# Reshaping a nanobody against a fibronectin type III domain-containing protein

A glutamate sits on a helical surface of the target, with two arginines nearby and a hydrophobic patch alongside. The target is a fibronectin type III domain-containing protein from Cryomorphaceae bacterium 1068, and the binder is a 113-residue nanobody. All structures and outcomes here are computed predictions, with no experiment behind them.

Target sequence: MATIKAGVARLNPRSLVLFTRSLINRMTGNPNFADPQPALADIQTKLDEFETLAVAALDGTKRDRYVRDEAAKELKDMLRILANYVAMTAAGDGDVILSSGFDIRSEAEPVPPVSVPSAVVAERSSHGGVIDLDWEVVPNAVSYQVMMTTNDPSQVDAVWTSVAVTSKSKAEINNLMPGQYYWFRVKAVGRSSSSGFSDPAMIMAA

Starting nanobody: QVQLQESGGGLVQPGGSLRLSCAASGTILSLDAMGWYRQAPGKERELVASITSGGNTTYAESVEGRFTISRDNVKNTLYLQMNSLKPEDTAMYYCRDLWEGSWGQGTQVTVSS

The two are predicted to dock like this:
């Protein structure tokens, strides 16, 4: 079952004009879409207004750019409503969605391999012997495995032990010896594959 | 690569007419906003006329009513019809793809009595 992807939030002015024109062209006379909401004529009117303002803003003042950006917001809101109409009309049929000019989410594609967790940060808790780990969420990860060692991995072969498995992008590691250095690394576990381990994060327990 | 080539300039007497052409390659003119600019000696380039991809036009106050911007999508060519020319219209005229930012080489228009 296919899910529509509106994808309008980050479009720059030129891309917004081209995308909107493509939608109008593909939906005009398209038997899949008998009664688009908003009406395509209303979208065309707003598109023309936006493009005129965007051209005026190219060598214009800060106010000209503000006026352009407000018109862009209004046009994007209309396109989001149109995306809702397309989604309801298509009822999960990806071919119908694609015929509108909107894209679909990649749910039918193989799940991408999970990436290595990044931005792994270790911090001391206010409680002794406790370290809080945090990292950036990895898309499509089911869980994360946290490994720990007391041997500096840059100097010798370290012995890593599993100290946490979590579905969240954070972990609390307890019962550590104050004054002892610890190294942590994290891997993401996906439905069909696992990532490699992150670079080690080092900290001394307090 | 977008390439724009202007033509149609020349010497004309006050009150006369000229039609400038801008042939485009490497782009489809109907997809972009296009403009004509001019630069008189000692002055900065100024926008004379623009046309959006949807066909909406704008004109500088000094030329409104005398100049007309248009395009032929089949020939992929932009035009500037200049009527009732005045000496102050003397300038190098440039075609520009406003979204891509490309400029043509320019064509000289000289209006002299």
């Amino acid at each position: 079952m296919a899910t529509i992807k509106a994808g309008v939030a980050r479009l720059n002015p030129r891309s917004l004009v081209l995308f909107t024109r493509s939608l109008i062209n593909r939906m005009t006379g398209n038997p899949n879409f008998a009664d688009p909401q908003p009406a395509l004529a209303d979208i065309q009117t707003k598109l023309d207004e936006f493009e005129t303002l965007a051209v005026a803003a190219l060598d214009g003042t800060k106010r000209d750019r503000y006026v352009r950006d407000e018109a862009a917001k209004e046009l994007k809101d209309m396109l989001r409503i149109l995306a809702n109409y397309v989604a309801m009309t298509a009822a999960g049929d990806g071919d119908v969605i694609l015929s509108s000019g909107f894209d679909i989410r990649s749910e039918a594609e193989p799940v991408p391999p999970v990436s290595v967790p990044s931005a792994v940060v270790a911090e001391r808790s206010s409680h002794g012997g406790v370290i809080d780990l945090d990292w950036e969420v990895v898309p499509n990860a089911v869980s994360y495995q946290v490994m720990m060692t007391t041997n500096d991995p840059s100097q010798v072969d370290a012995v890593w032990t599993s100290v946490a498995v979590t579905s969240k992008s954070k972990a609390e590691i307890n019962n550590l010896m104050p004054g002892q250095y610890y190294w942590f690394r994290v891997k993401a576990v996906g439905r069909s594959s696992s990532s490699g381990f992150s670079d080690p994060a080092m900290i001394m327990a307090a | 690569q977008v390439q724009l080539q202007e033509s149609g300039g020349g010497l004309v007497q006050p009150g006369g007419s000229l039609r400038l052409s801008c042939a485009a390659s490497g782009t489809i003119l109907s997809l972009d906003a296009m403009g004509w600019y001019r630069q008189a000696p000692g002055k900065e380039r100024e926008l004379v006329a623009s046309i959006t991809s949807g066909g909406n036009t704008t004109y500088a106050e000094s030329v409104e009513g005398r100049f007309t911007i248009s395009r032929d999508n089949v020939k992929n060519t932009l035009y500037l019809q200049m009527n009732s020319l005045k000496p102050e219209d003397t300038a190098m005229y440039y075609c520009r793809d406003l979204w891509e930012g490309s400029w043509g080489q320019g064509t000289q228009v000289t209006v002299s009595s």

Numbering runs sequentially along each chain rather than following an antibody scheme. At the start, that glutamate, target Glu51, accepts hydrogen bonds from the binder's CDR2 and CDR3 loops. Binder Asp32 and Arg96 form salt bridges with target Arg14 and Asp59, respectively. Each step makes one replacement in the working design, the best sequence so far.

## Around the target's Glu51

The first step changes serine 53 to glutamate in CDR2. The serine hydrogen-bonds to target Arg21 and Glu51. The replacement reduces predicted affinity and is dropped. The glutamate forms a salt bridge with Arg21 and keeps a backbone bond to Glu51, but brings two negative charges close together. Their repulsion probably outweighs the new bridge.

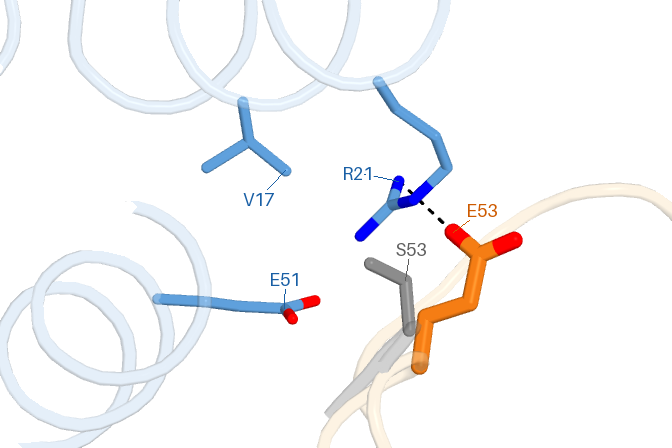
Serine 53 to glutamate, with the old side chain in gray, the new one in orange, and target Val17, Arg21 and Glu51 in blue. Each close-up shows one of several predicted models, with close polar atoms joined by dashes; the text follows the consensus of the predictions, so the two can differ.

In CDR3, tryptophan 99 to tyrosine alters a ring that rests against target Pro13, Arg14 and Ala54 and hydrogen-bonds to Glu51. With this replacement, binding is expected to stay about the same, and tryptophan remains. Tyrosine lies against Arg14 and Glu51 and keeps the hydrogen bond, suggesting that either aromatic ring can serve.

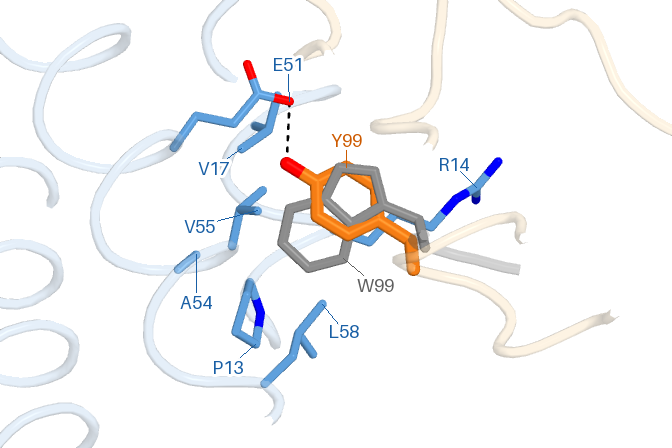
Tryptophan 99 to tyrosine, among target residues including Pro13, Arg14, Glu51 and Ala54.

Next comes glycine 54 to leucine, where the CDR2 backbone bonds to target Glu51. Predicted affinity goes down, so glycine stays. Leucine reaches target Arg21, Leu47 and Asp48, but binder Ser53, Asn56 and Trp99 each lose a hydrogen bond. Its bulk may disturb the surrounding polar network.

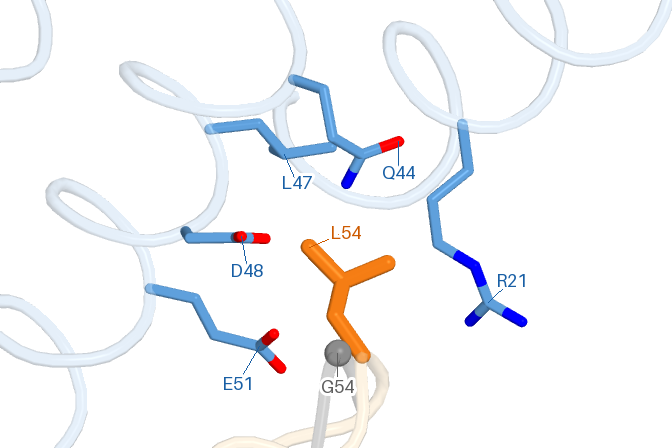
Glycine 54 to leucine, with target Arg21, Gln44, Leu47, Asp48 and Glu51.

## Beside the target's Arg14

Changing aspartate 32 to glutamine removes the CDR1 charge that pairs with target Arg14. The variant is modelled to bind about as well as the working design, which keeps aspartate. Glutamine only grazes Arg14, so the salt bridge seems to add little, perhaps because water competes for both charges.

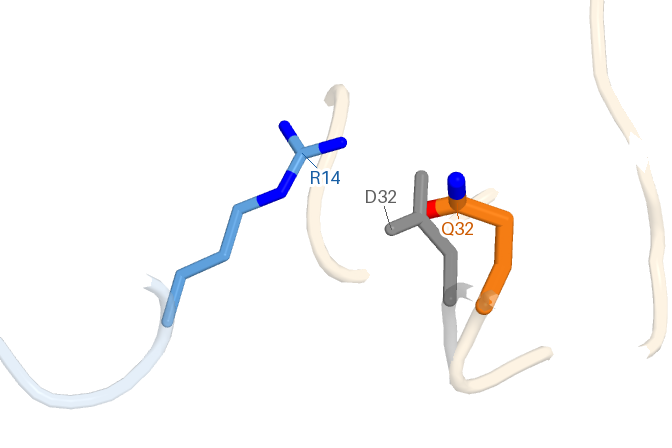
Aspartate 32 to glutamine, beside target Arg14.

The next step takes glutamate 100 to leucine, at a CDR3 position with no consistent target contact. This replacement enhances predicted affinity and joins the working design. Leucine settles against target Arg14, while binder Leu98 gains contact with target Leu58 and binder Asn56 loses its bond to target Thr52. Arginine has a hydrocarbon stem, and nonpolar packing against it may explain the gain.

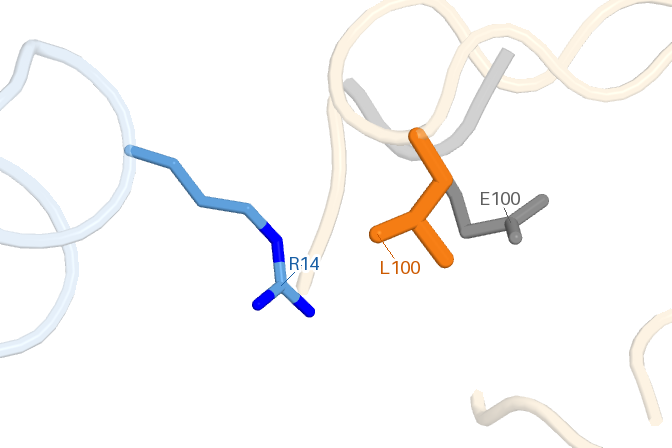
Glutamate 100 to leucine, beside target Arg14.

## Over the target's Val55

Alanine 33 to proline alters a CDR1 residue that only brushes target Glu51 and Val55. If proline is introduced, binding is predicted to weaken, so alanine is retained. The ring presses on Val55, but binder Trp99 loses its hold on Glu51. Proline's constrained backbone may shift how the loops sit together.

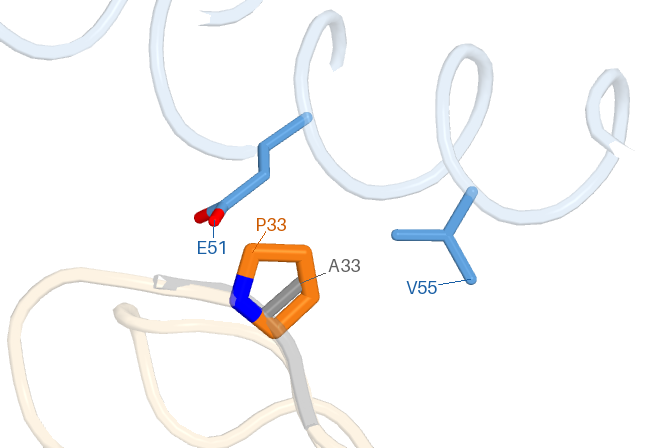
Alanine 33 to proline, with target Glu51 and Val55.

Leucine 98 to proline alters a CDR3 residue lying against target Val55 and Leu58. Predicted affinity goes up, and Pro98 is carried forward with Leu100. Proline covers target Ala54 and Val55, and contacts rearrange more widely. The backbone of binder Ser30 now bonds to target Arg21, and binder Tyr37 switches its hydrogen bond from target Asp59 to the Val55 backbone. Binder Ser53 and Trp99 each give up a hydrogen bond. A stiffer loop may seat the whole nanobody more favorably.

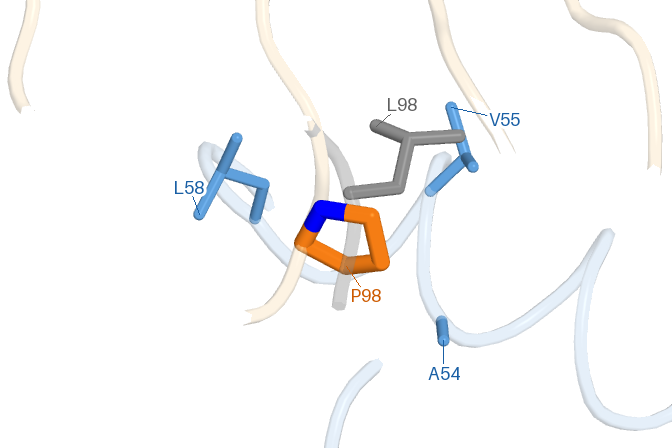
Leucine 98 to proline, with the old binder laid onto the new pose near target Ala54, Val55 and Leu58.

## Along CDR1 and CDR2

Serine 53 to glycine removes a side chain that now leans on target Arg21 and still hydrogen-bonds to Glu51. The variant is predicted to be a far worse binder than the working design and is set aside. Only the backbone bond to Glu51 survives here, and binder Ser30, Leu31 and Tyr37 lose contacts, although Arg96 and Trp99 gain some. Both replacements of Ser53 sacrifice its hydroxyl bond to Glu51, which suggests that this bond matters.

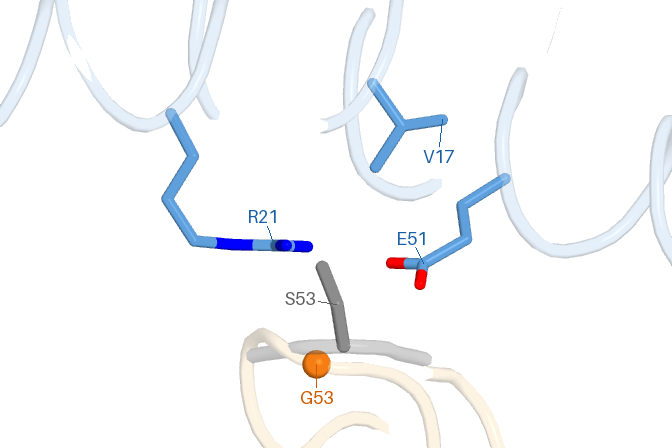
Serine 53 to glycine, with target Val17, Arg21 and Glu51.

In CDR1, methionine 34 to glycine removes a side chain from a position that hardly meets target Val55. The replacement lowers computed affinity and is not kept. Glycine is similarly marginal to the interface, yet binder Ser30, Leu31 and Thr58 lose contacts while Asp32 and Pro98 gain others. This methionine usually points into a nanobody's core, so it may support the loop from behind.

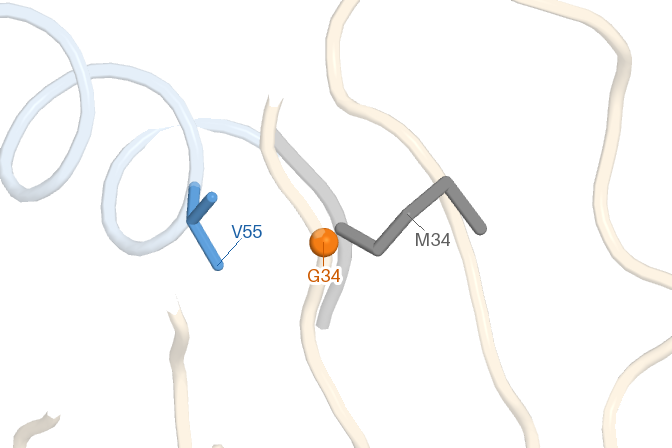
Methionine 34 to glycine, near target Val55.

Asparagine 56 to tryptophan enlarges a CDR2 residue resting on target Asp48. With tryptophan in place, modelled binding stays about the same, so asparagine remains. The ring meets the same aspartate and finds no new partner, so its extra surface probably goes unused.

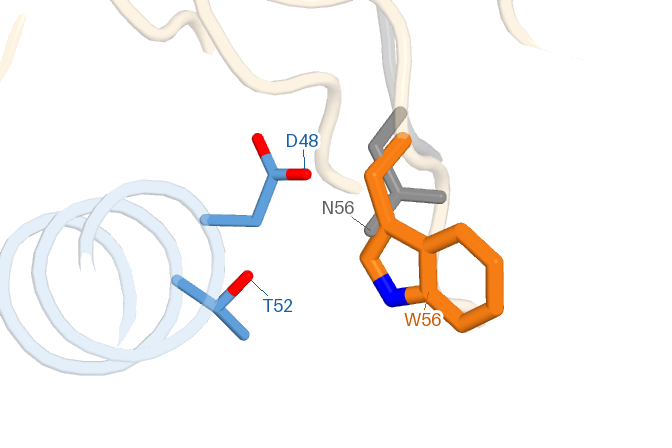
Asparagine 56 to tryptophan, with target Asp48 and Thr52.

## The base of CDR3 and the CDR2 hairpin

Arginine 96 to leucine changes a CDR3 residue that now lies against target Leu58. Predicted affinity falls sharply, and arginine stays. Leucine also touches Leu58, but binder Tyr37 no longer does, and binder Ser30 loses its bond to target Arg21. The local contact does not explain so large a drop.

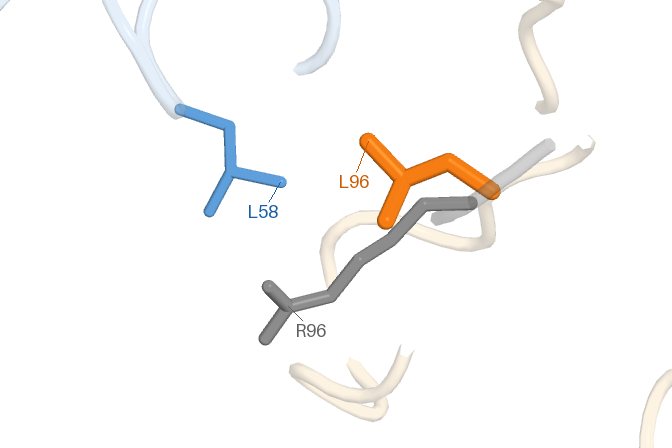
Arginine 96 to leucine, beside target Leu58.

Back in CDR2, glycine 54 to asparagine adds a side chain where the binder now only skims target Glu51. The variant is predicted to bind about as well as the working design, which is left unchanged. Asparagine reaches target Gln44, apparently without disturbing its neighbors.

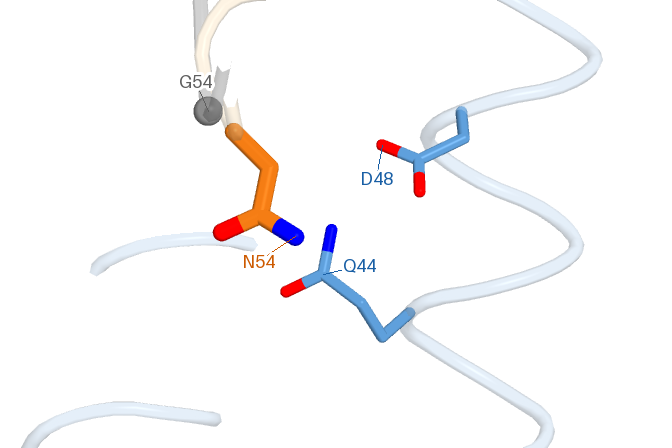
Glycine 54 to asparagine, with target Gln44 and Asp48.

Arginine 96 to tyrosine puts a ring in place of the CDR3 side chain touching target Leu58. This replacement greatly reduces predicted affinity and is discarded. No reliable pose emerges, so new contacts cannot be described. Since leucine also fares badly, arginine's reach or charge may be important.

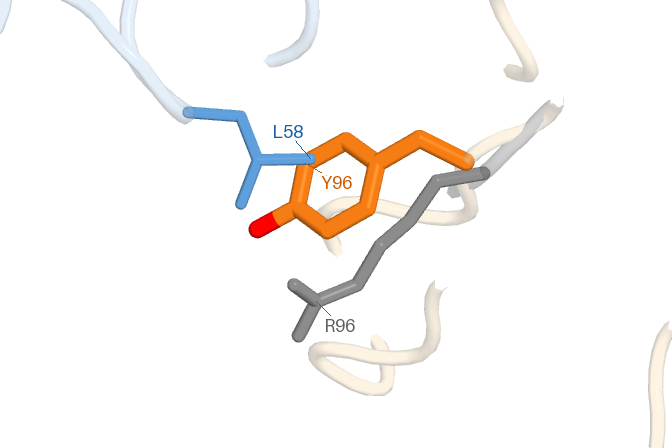
Arginine 96 to tyrosine, with the variant laid onto the earlier design's pose beside target Leu58.

Another step changes glycine 54 to proline, again at CDR2's glancing contact with target Glu51. If proline is introduced, binding is expected to weaken greatly, so glycine is kept. Proline meets target Asp48, whose hydrogen bond passes from binder Thr52 to Asn56, and binder Leu31 leaves target Leu18. The turn may need a backbone shape that glycine and asparagine adopt readily, leucine reluctantly and proline not at all.

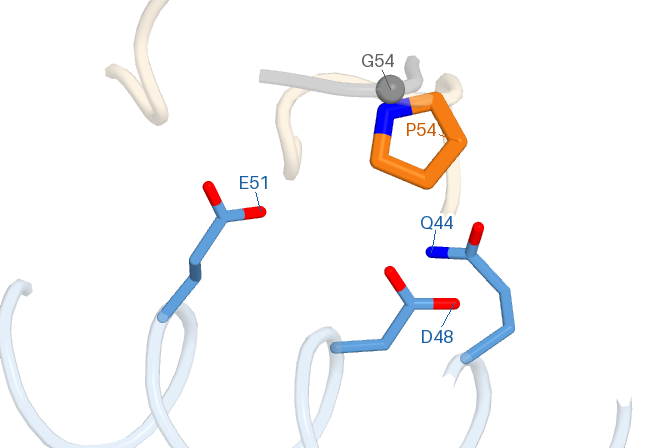
Glycine 54 to proline, with target Gln44, Asp48 and Glu51.

Serine 50 to glutamate changes a small CDR2 residue tucked against target Val55. Predicted affinity drops steeply, and serine remains. The variant cannot be placed on the target with confidence. A plausible cause is the cost of crowding a larger, charged group against a hydrophobic surface.

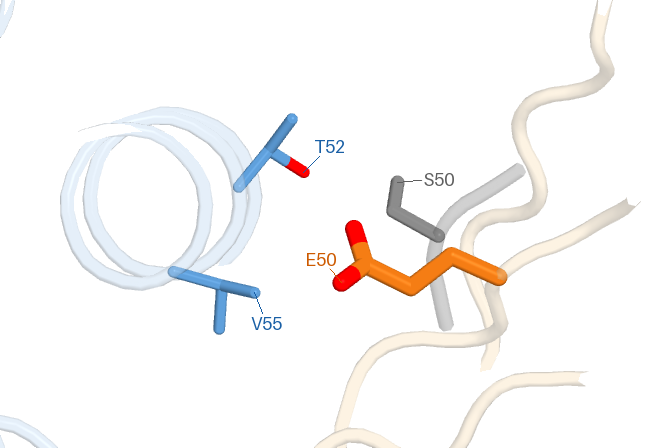
Serine 50 to glutamate, with target Thr52 and Val55.

## The whole interface

The best design carries glutamate 100 to leucine and leucine 98 to proline. It is predicted to bind far better than the starting nanobody, though its modelled interface is only moderately confident.

Final nanobody: QVQLQESGGGLVQPGGSLRLSCAASGTILSLDAMGWYRQAPGKERELVASITSGGNTTYAESVEGRFTISRDNVKNTLYLQMNSLKPEDTAMYYCRDPWLGSWGQGTQVTVSS

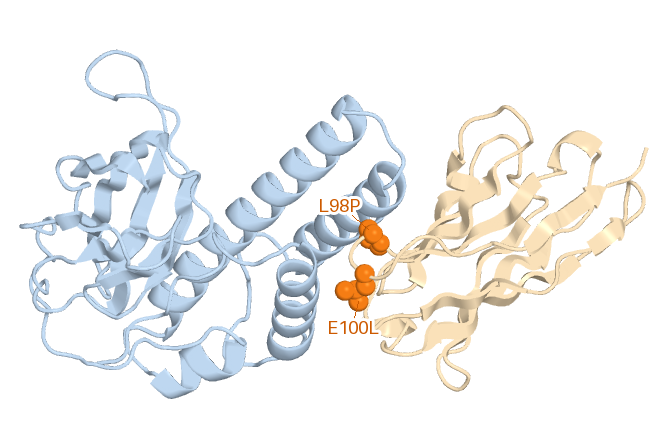
The final complex, with the target in pale blue, the binder in pale orange and the changed side chains as orange spheres.

The predictions favor nonpolar packing from CDR3: proline at 98 over target Ala54 and Val55, an aromatic ring at 99, and leucine at 100 against target Arg14. They also favor keeping arginine at 96 beside target Leu58. In CDR2, they prefer serine at 53 to bond with target Glu51, a small neutral residue at 50, and glycine or asparagine at 54. Binder positions 32 and 56 each tolerate the one alternative tried.

They disfavor negative charge at binder positions 50 and 53, glycine at 34 and 53, proline at 33 and 54, leucine at 54, and leucine or tyrosine at 96. On this target, an added contact does not by itself raise predicted affinity, so each one needs weighing against what the neighboring residues lose.